# Reading a nanobody interface with a purine nucleoside phosphoramidase

The starting design was a 120-residue nanobody (VHH) that sat against a short helical stretch and several loops of a purine nucleoside phosphoramidase from Streptomycetaceae. Nothing was measured in a lab: the structures were predicted, and every effect was judged by computation.

Target sequence: MAGEPQADCLFCKMVTKEIPATVVRETETTLAFRDINPQAPTHVLVIPKAHHPNAAALAAAEPQLMADILREAGEVAAGDGIDGTGYRVVFNTGAGAGQTVFHVHAHVLGGRGLNWPPG

Starting nanobody: QVQLQESGGGLVQPGGSLRLSCAASGFTNDIYFMSWVRQAPGEGREWVSSIYSINDRTYYADSVKGRFTIARDNVKNTLYLLMDSLKSDDTAVYYCARYDFNNGRVRDSWGQGTQVTVSS

Predicted structure:
Amino acid sequence: MAGEPQADCLFCKMVTKEIPATVVRETETTLAFRDINPQAPTHVLVIPKAHHPNAAALAAAEPQLMADILREAGEVAAGDGIDGTGYRVVFNTGAGAGQTVFHVHAHVLGGRGLNWPPG
Amino acid sequence: QVQLQESGGGLVQPGGSLRLSCAASGFTNDIYFMSWVRQAPGEGREWVSSIYSINDRTYYADSVKGRFTIARDNVKNTLYLLMDSLKSDDTAVYYCARYDFNNGRVRDSWGQGTQVTVSS
Repeated sequence: MAGEPQADCLFCKMVTKEIPATVVRETETTLAFRDINPQAPTHVLVIPKAHHPNAAALAAAEPQLMADILREAGEVAAGDGIDGTGYRVVFNTGAGAGQTVFHVHAHVLGGRGLNWPPG
Repeated sequence: QVQLQESGGGLVQPGGSLRLSCAASGFTNDIYFMSWVRQAPGEGREWVSSIYSINDRTYYADSVKGRFTIARDNVKNTLYLLMDSLKSDDTAVYYCARYDFNNGRVRDSWGQGTQVTVSS
């Protein structure tokens, strides 16, 4: 069922604390934690606690939760002091875009210059 | 067929130390977490510590930080938990768990547990 925990999902196991994460922020519906292999001085993943496979699916099923994810990304940036200097929020969808965990997650990236083109 | 087998548990006085071992066999994946999880009588499971295979980053529950150390020996395929300054509330069955990652999915494997008892 949409939104239900998945037994083989890494991020669902992080939500239940079965697998650890370096938590930055947590709300009733969202979790933000540092990427274990960071690609920038700030590299935080912001996820819904409910399991949805990608951003389009989340936005269709729970639009307010998508908005909450983006709000929490801004709070992460403010907490790391990069809201004034700039940050990027990235959702990868599908293997061709580098998605390896099929639980939607926003990458918050910053703390250095971020290049163009973006990929 | 994968196996995890814990050893090293026992009876120890408060303030004492123990080293737990978890021998792993049959695993072929290089990307995984290994964890120690404990369960006291009549309680749910409590996560204790984890280590990530790629960069050996370690994680500890607040209740054990500064007292417990997780480590692995990749040559022997063995996970360790060094427990110092043991307290009576550390009494539990300690399980070794391994979470293997493949194509965005996690498969977990569990040992049978080893008893740690801290009492005077």

Residues are numbered sequentially along each chain, without an antibody numbering scheme. In CDR1, the nanobody's Phe33 touched target Ile19 and Ile36. In CDR2, Tyr52, Arg57 and Tyr59 gathered around target Ile36, with Tyr59 also covering Pro20 and Ala21. Binder Ser50 and framework Trp47 met the same proline.

In CDR3, Tyr99 lay against target Lys13, Glu18 and Ile19, while Phe101 and Val106 shared target Leu10. Binder Gly104 and Val106 made backbone hydrogen bonds to target Thr100 and Asp8, respectively. Binder Arg105 formed a salt bridge with that aspartate, and binder Asp108 sat near the like charge of target Glu18.

Each variant carried one edit to the template, meaning the best design up to that point.

## Aromatic residues across the three CDRs

Y52W, in CDR2, was predicted to stabilize the complex. Tyrosine had rested on target Ile36, and tryptophan kept that contact while also reaching Leu10, although binder Phe33 lost touch with Ile36. The larger ring probably helped by spanning two hydrophobic side chains. This variant became the template.

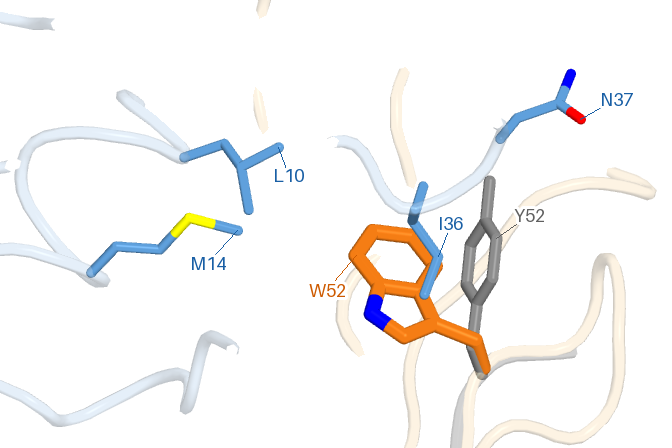
Y52W near target Leu10, Met14, Ile36 and Asn37, with the old side chain in gray, the new one in orange and target residues in blue. Each close-up shows one of several predicted models, with close polar atoms joined by dashes; the description keeps to bonds found in a majority of the models.

Y99N, in CDR3, was predicted to destabilize the complex severely. Tyr99 had hydrogen-bonded to target Glu18 and lain along Lys13 and Ile19. The variant could not be placed reliably, so its contacts are unknown, but asparagine was probably too short to cover that surface.

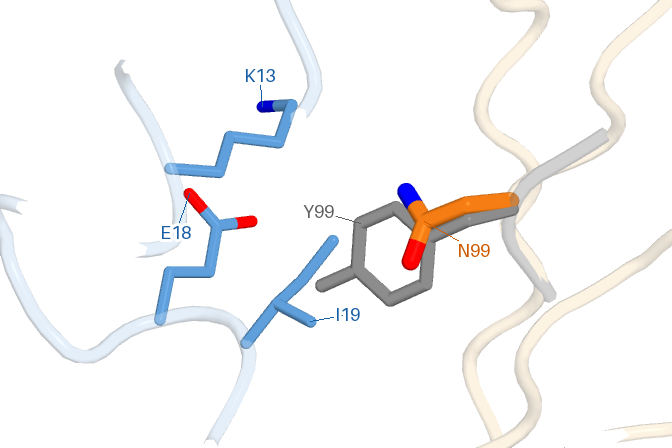
Y99N laid onto the template's pose, beside target Lys13, Glu18 and Ile19.

A large predicted destabilization also followed F33R in CDR1. In the template, Phe33 touched target Ile19 and Pro20, whereas the arginine variant had no dependable binding geometry. A charged group would plausibly be costly against these nonpolar residues.

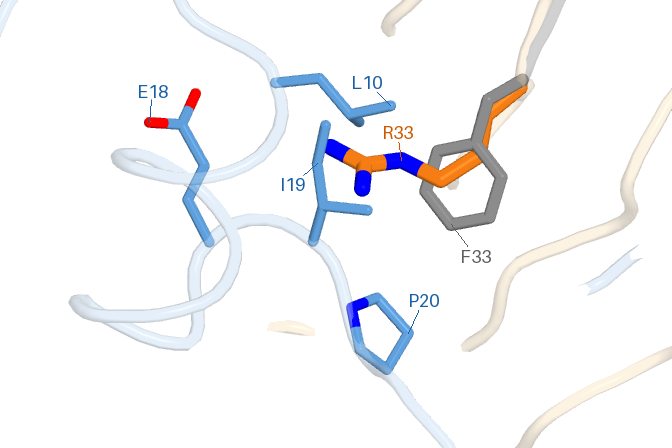
F33R superimposed on the template's pose, with target Leu10, Glu18, Ile19 and Pro20.

## Along the CDR3 loop

G104H was predicted to destabilize the complex. Gly104 only grazed target Thr100 and Phe102 in this template. Histidine hydrogen-bonded to the Thr100 backbone and leaned on Phe102, and binder Arg57 gained a hydrogen bond to the backbone of target Ile36. These added contacts do not explain the loss. One possibility is that the loop needed the backbone freedom of glycine.

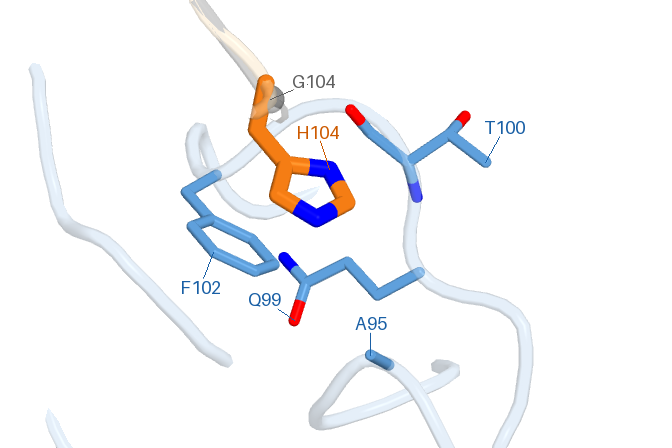
G104H with target Ala95, Gln99, Thr100 and Phe102.

With Y99K, the complex was predicted to be far less stable. Lysine might in principle have paired with target Glu18, but no credible arrangement emerged to replace the tyrosine's contacts. A flexible chain may have been a poor substitute for the flat ring, especially beside the positive charge of target Lys13.

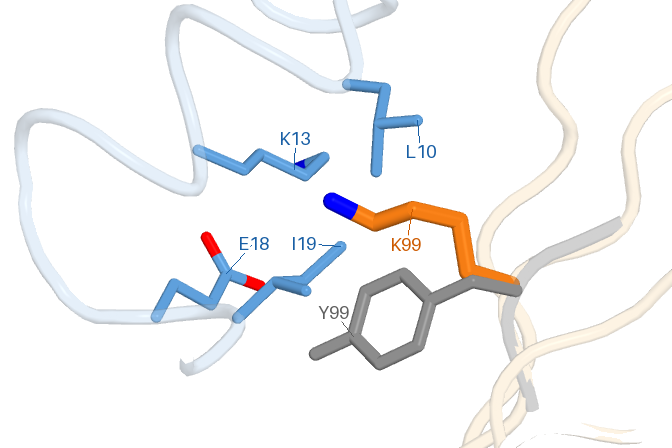
Y99K laid onto the template's pose, among target Leu10, Lys13, Glu18 and Ile19.

F101W left the predicted stability essentially unchanged. Phenylalanine had rested against target Leu10, while tryptophan only brushed Thr100. Since giving up the leucine contact made so little difference, the phenyl ring may have been contributing little there. The template kept Phe101.

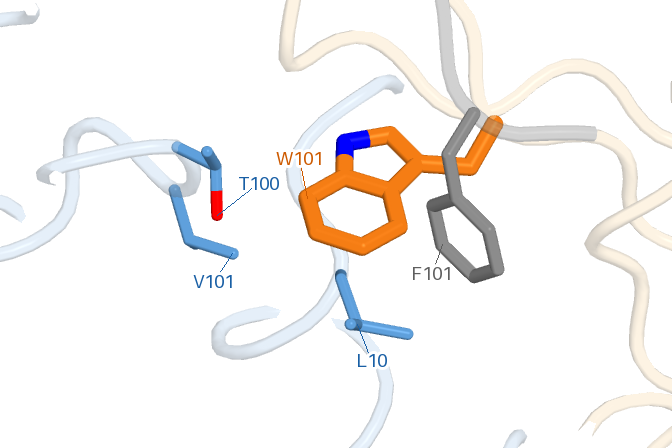
F101W beside target Leu10, Thr100 and Val101.

## CDR2 and the contact at Tyr99

Y59K, in CDR2, was predicted to destabilize the complex strongly. The template's Tyr59 covered target Pro20 and Ala21, and the lysine variant had no trustworthy placement. Aromatic rings sit well against proline, an interaction that a charged, flexible side chain would be unlikely to reproduce.

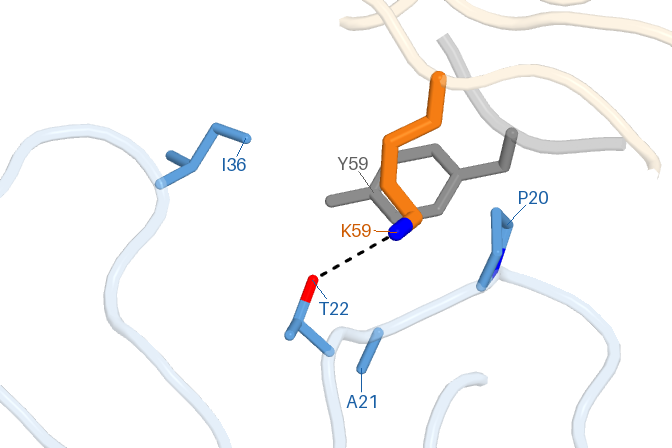
Y59K with target Pro20, Ala21, Thr22 and Ile36.

Back in CDR3, Y99W brought a large predicted loss of stability. The model was too uncertain to show what became of the contacts with target Lys13, Glu18 and Ile19. Tryptophan is aromatic, but it is bulkier than tyrosine and lacks its hydroxyl. Together with the asparagine and lysine results, this suggested that the site favored tyrosine's particular combination of shape and hydrogen bonding.

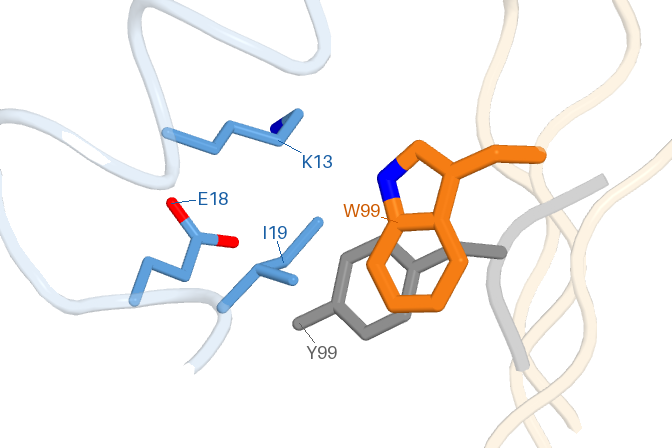
Y99W next to target Lys13, Glu18 and Ile19.

For Y59T, the prediction was a sharply destabilized complex. No reliable structure showed threonine taking over the ring's contacts with target Pro20 and Ala21. Because threonine is neutral, charge could not be the only difficulty at this position, and the missing ring was a likelier common cause.

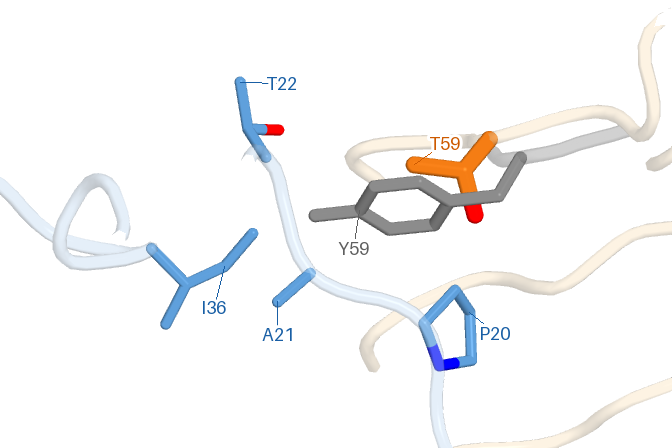
Y59T alongside target Pro20, Ala21, Thr22 and Ile36.

I54Y, also in CDR2, was predicted to destabilize the complex greatly. Ile54 had touched target Asn37, but the tyrosine variant could not be positioned with any certainty. The longer side chain may have been hard to accommodate, though there were no contacts to confirm this.

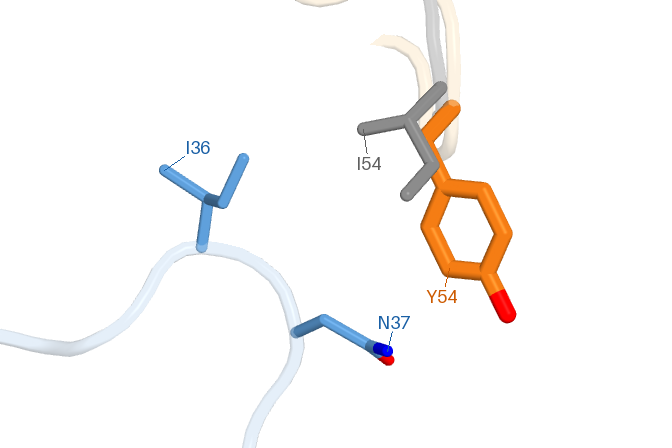
I54Y near target Ile36 and Asn37.

Y59S made the predicted complex much less stable and left its geometry unresolved. Like threonine, serine retained a hydroxyl while removing the ring that had covered target Pro20 and Ala21. A hydroxyl on a short side chain was apparently no replacement. The template still carried only Y52W.

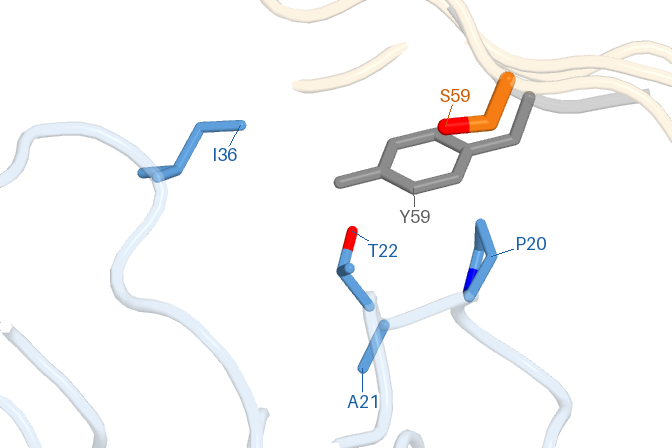
Y59S with target Pro20, Ala21, Thr22 and Ile36.

## Facing target Leu10, Asn37 and Thr100

F101I, in CDR3, was predicted to stabilize the complex. Isoleucine met target Leu10 as phenylalanine had, and the differences appeared elsewhere. Binder Gly104 gained a backbone-to-backbone hydrogen bond with Leu10, and binder Tyr59 gained a hydrogen bond to target Thr22, while Tyr99 lost its contact with target Lys13. The smaller hydrophobic side chain may have let the nanobody settle into a better fit. The template became Y52W+F101I.

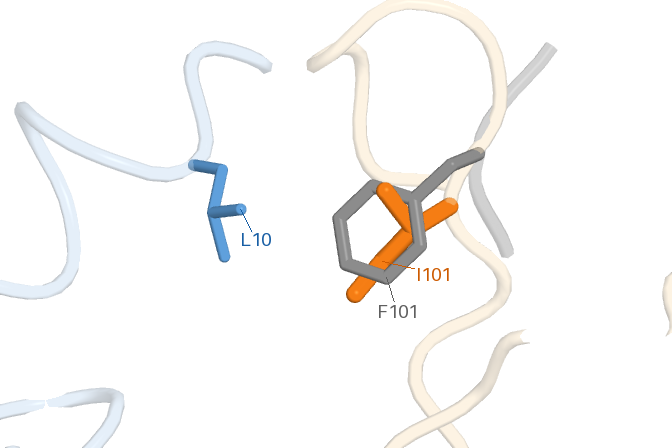
F101I beside target Leu10.

On this new template, I54Y was again predicted to destabilize the complex, though by a smaller margin. Ile54 had only skimmed target Ile36 and Asn37, whereas tyrosine lay against Asn37 and hydrogen-bonded to it. The contacts did not account for the result, but isoleucine was preferred in both backgrounds.

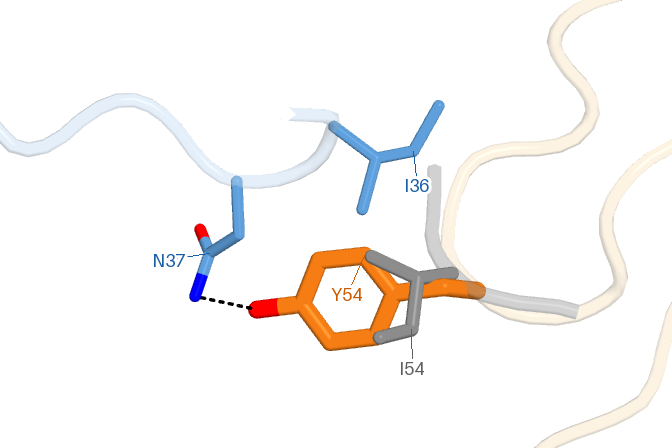
I54Y shown with target Ile36 and Asn37.

G104Y, in CDR3, was predicted to destabilize the complex markedly. Glycine had made backbone hydrogen bonds with target Leu10 and Thr100, and tyrosine exchanged them for packing against target Thr100 and Phe102. As with histidine, reaching Phe102 brought no net benefit. Both results fitted the idea that a bulky side chain disturbed the way this loop approached the target.

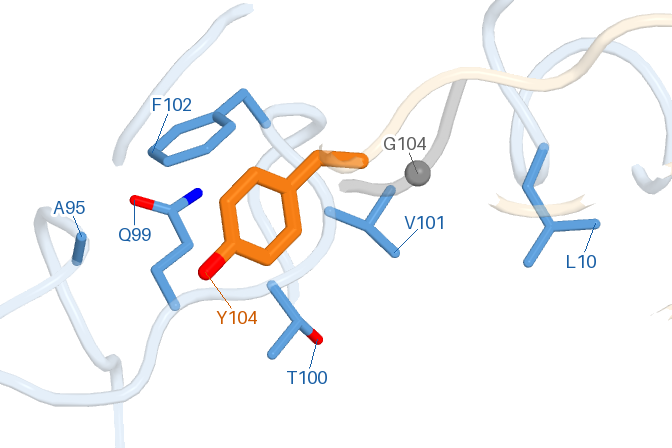
G104Y among target Leu10, Gln99, Thr100, Val101 and Phe102.

## Around target Ile19 and Pro20

Y59F, in CDR2, was predicted to leave the complex about as stable as before. Phenylalanine preserved the contacts with target Pro20 and Ala21 but lost the hydrogen bond to Thr22. This edit separated the ring from its hydroxyl, and alongside the lysine, threonine and serine variants it pointed to the ring as the important part. Tyr59 stayed in the template.

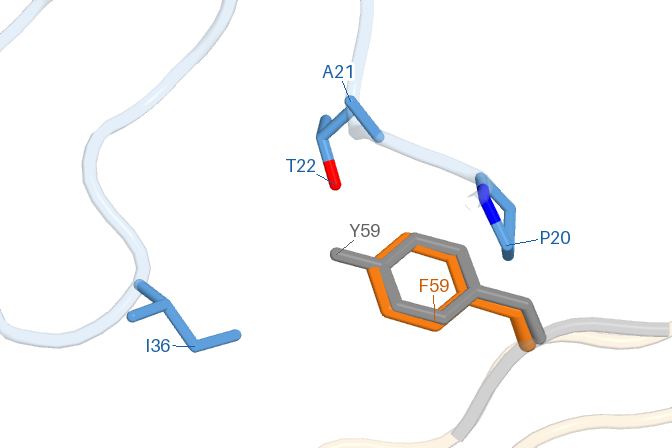
Y59F next to target Pro20, Ala21, Thr22 and Ile36.

A steep drop in predicted stability came with V106M in CDR3. Valine had nestled among target Asp8, Leu10, Lys13 and Ile19. Methionine kept the backbone hydrogen bond to Asp8 and still touched the other residues, but lost the packing against Asp8. Target Leu10 also lost its contact with binder Ile101 and its backbone hydrogen bond with Gly104. The longer side chain may therefore have pushed neighboring parts of CDR3 out of place.

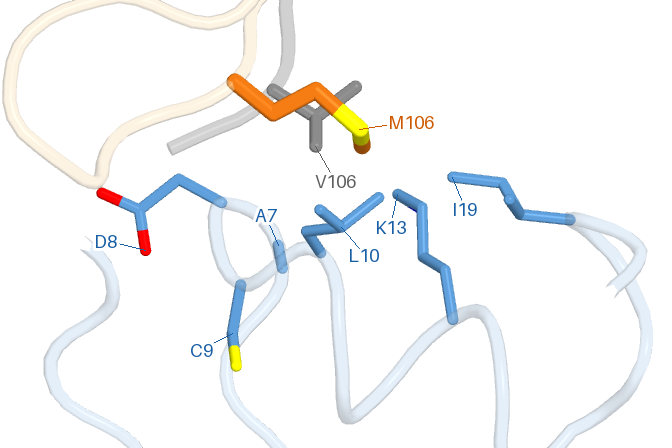
V106M with target Asp8, Cys9, Leu10, Lys13 and Ile19.

F33L, in CDR1, was predicted to stabilize the complex substantially. Phenylalanine had touched target Ile19 and Pro20, while leucine touched only Ile19, so the contacts alone do not explain the gain. Given the arginine result, a reasonable inference is that the site favored a nonpolar residue and fitted a compact one more comfortably. The edit was carried forward.

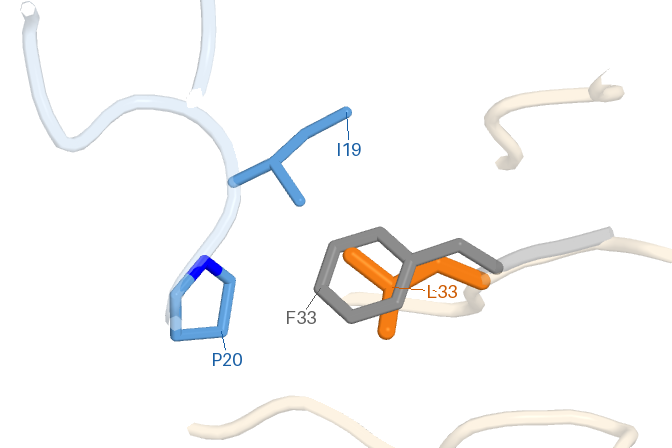
F33L beside target Ile19 and Pro20.

## The interface as a whole

The best design of the series was F33L+Y52W+F101I. It was predicted to form a far more stable complex than the starting nanobody, and its interface was modelled with confidence.

Final nanobody: QVQLQESGGGLVQPGGSLRLSCAASGFTNDIYLMSWVRQAPGEGREWVSSIWSINDRTYYADSVKGRFTIARDNVKNTLYLLMDSLKSDDTAVYYCARYDINNGRVRDSWGQGTQVTVSS

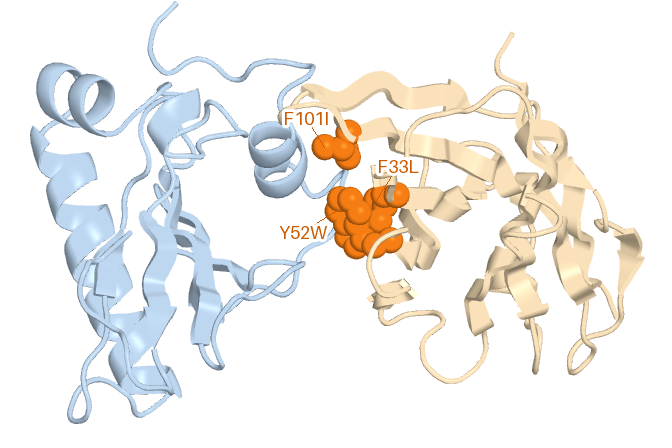
The whole final complex, with the target in pale blue, the binder in pale orange and side chains that differ from the start as orange spheres.

The predictions favored a binder that covered the target's nonpolar Leu10, Ile19, Pro20 and Ile36 with side chains of well-matched size. That meant compact aliphatic residues at binder positions 33, 101 and 106: leucine against Ile19, isoleucine against Leu10, and valine touching both. Position 52 did better with tryptophan, which lay against target Ile36 in the final model, although its earlier contact with Leu10 did not persist.

They also favored tyrosine at binder position 99, hydrogen-bonded to target Glu18, and an aromatic ring at position 59 over target Pro20, where tyrosine and phenylalanine served about equally. Glycine was preferred at position 104, where it joined Val106 in linking the CDR3 backbone to target Asp8, Leu10 and Thr100.

By these predictions, the things to avoid were arginine at binder position 33, lysine or small polar residues at 59 and 99, and larger or longer side chains at 54, 99, 104 and 106. An extra contact or hydrogen bond was not enough to make a variant better, and the favored designs combined well-fitted hydrophobic side chains with a CDR3 backbone that stayed close to the target.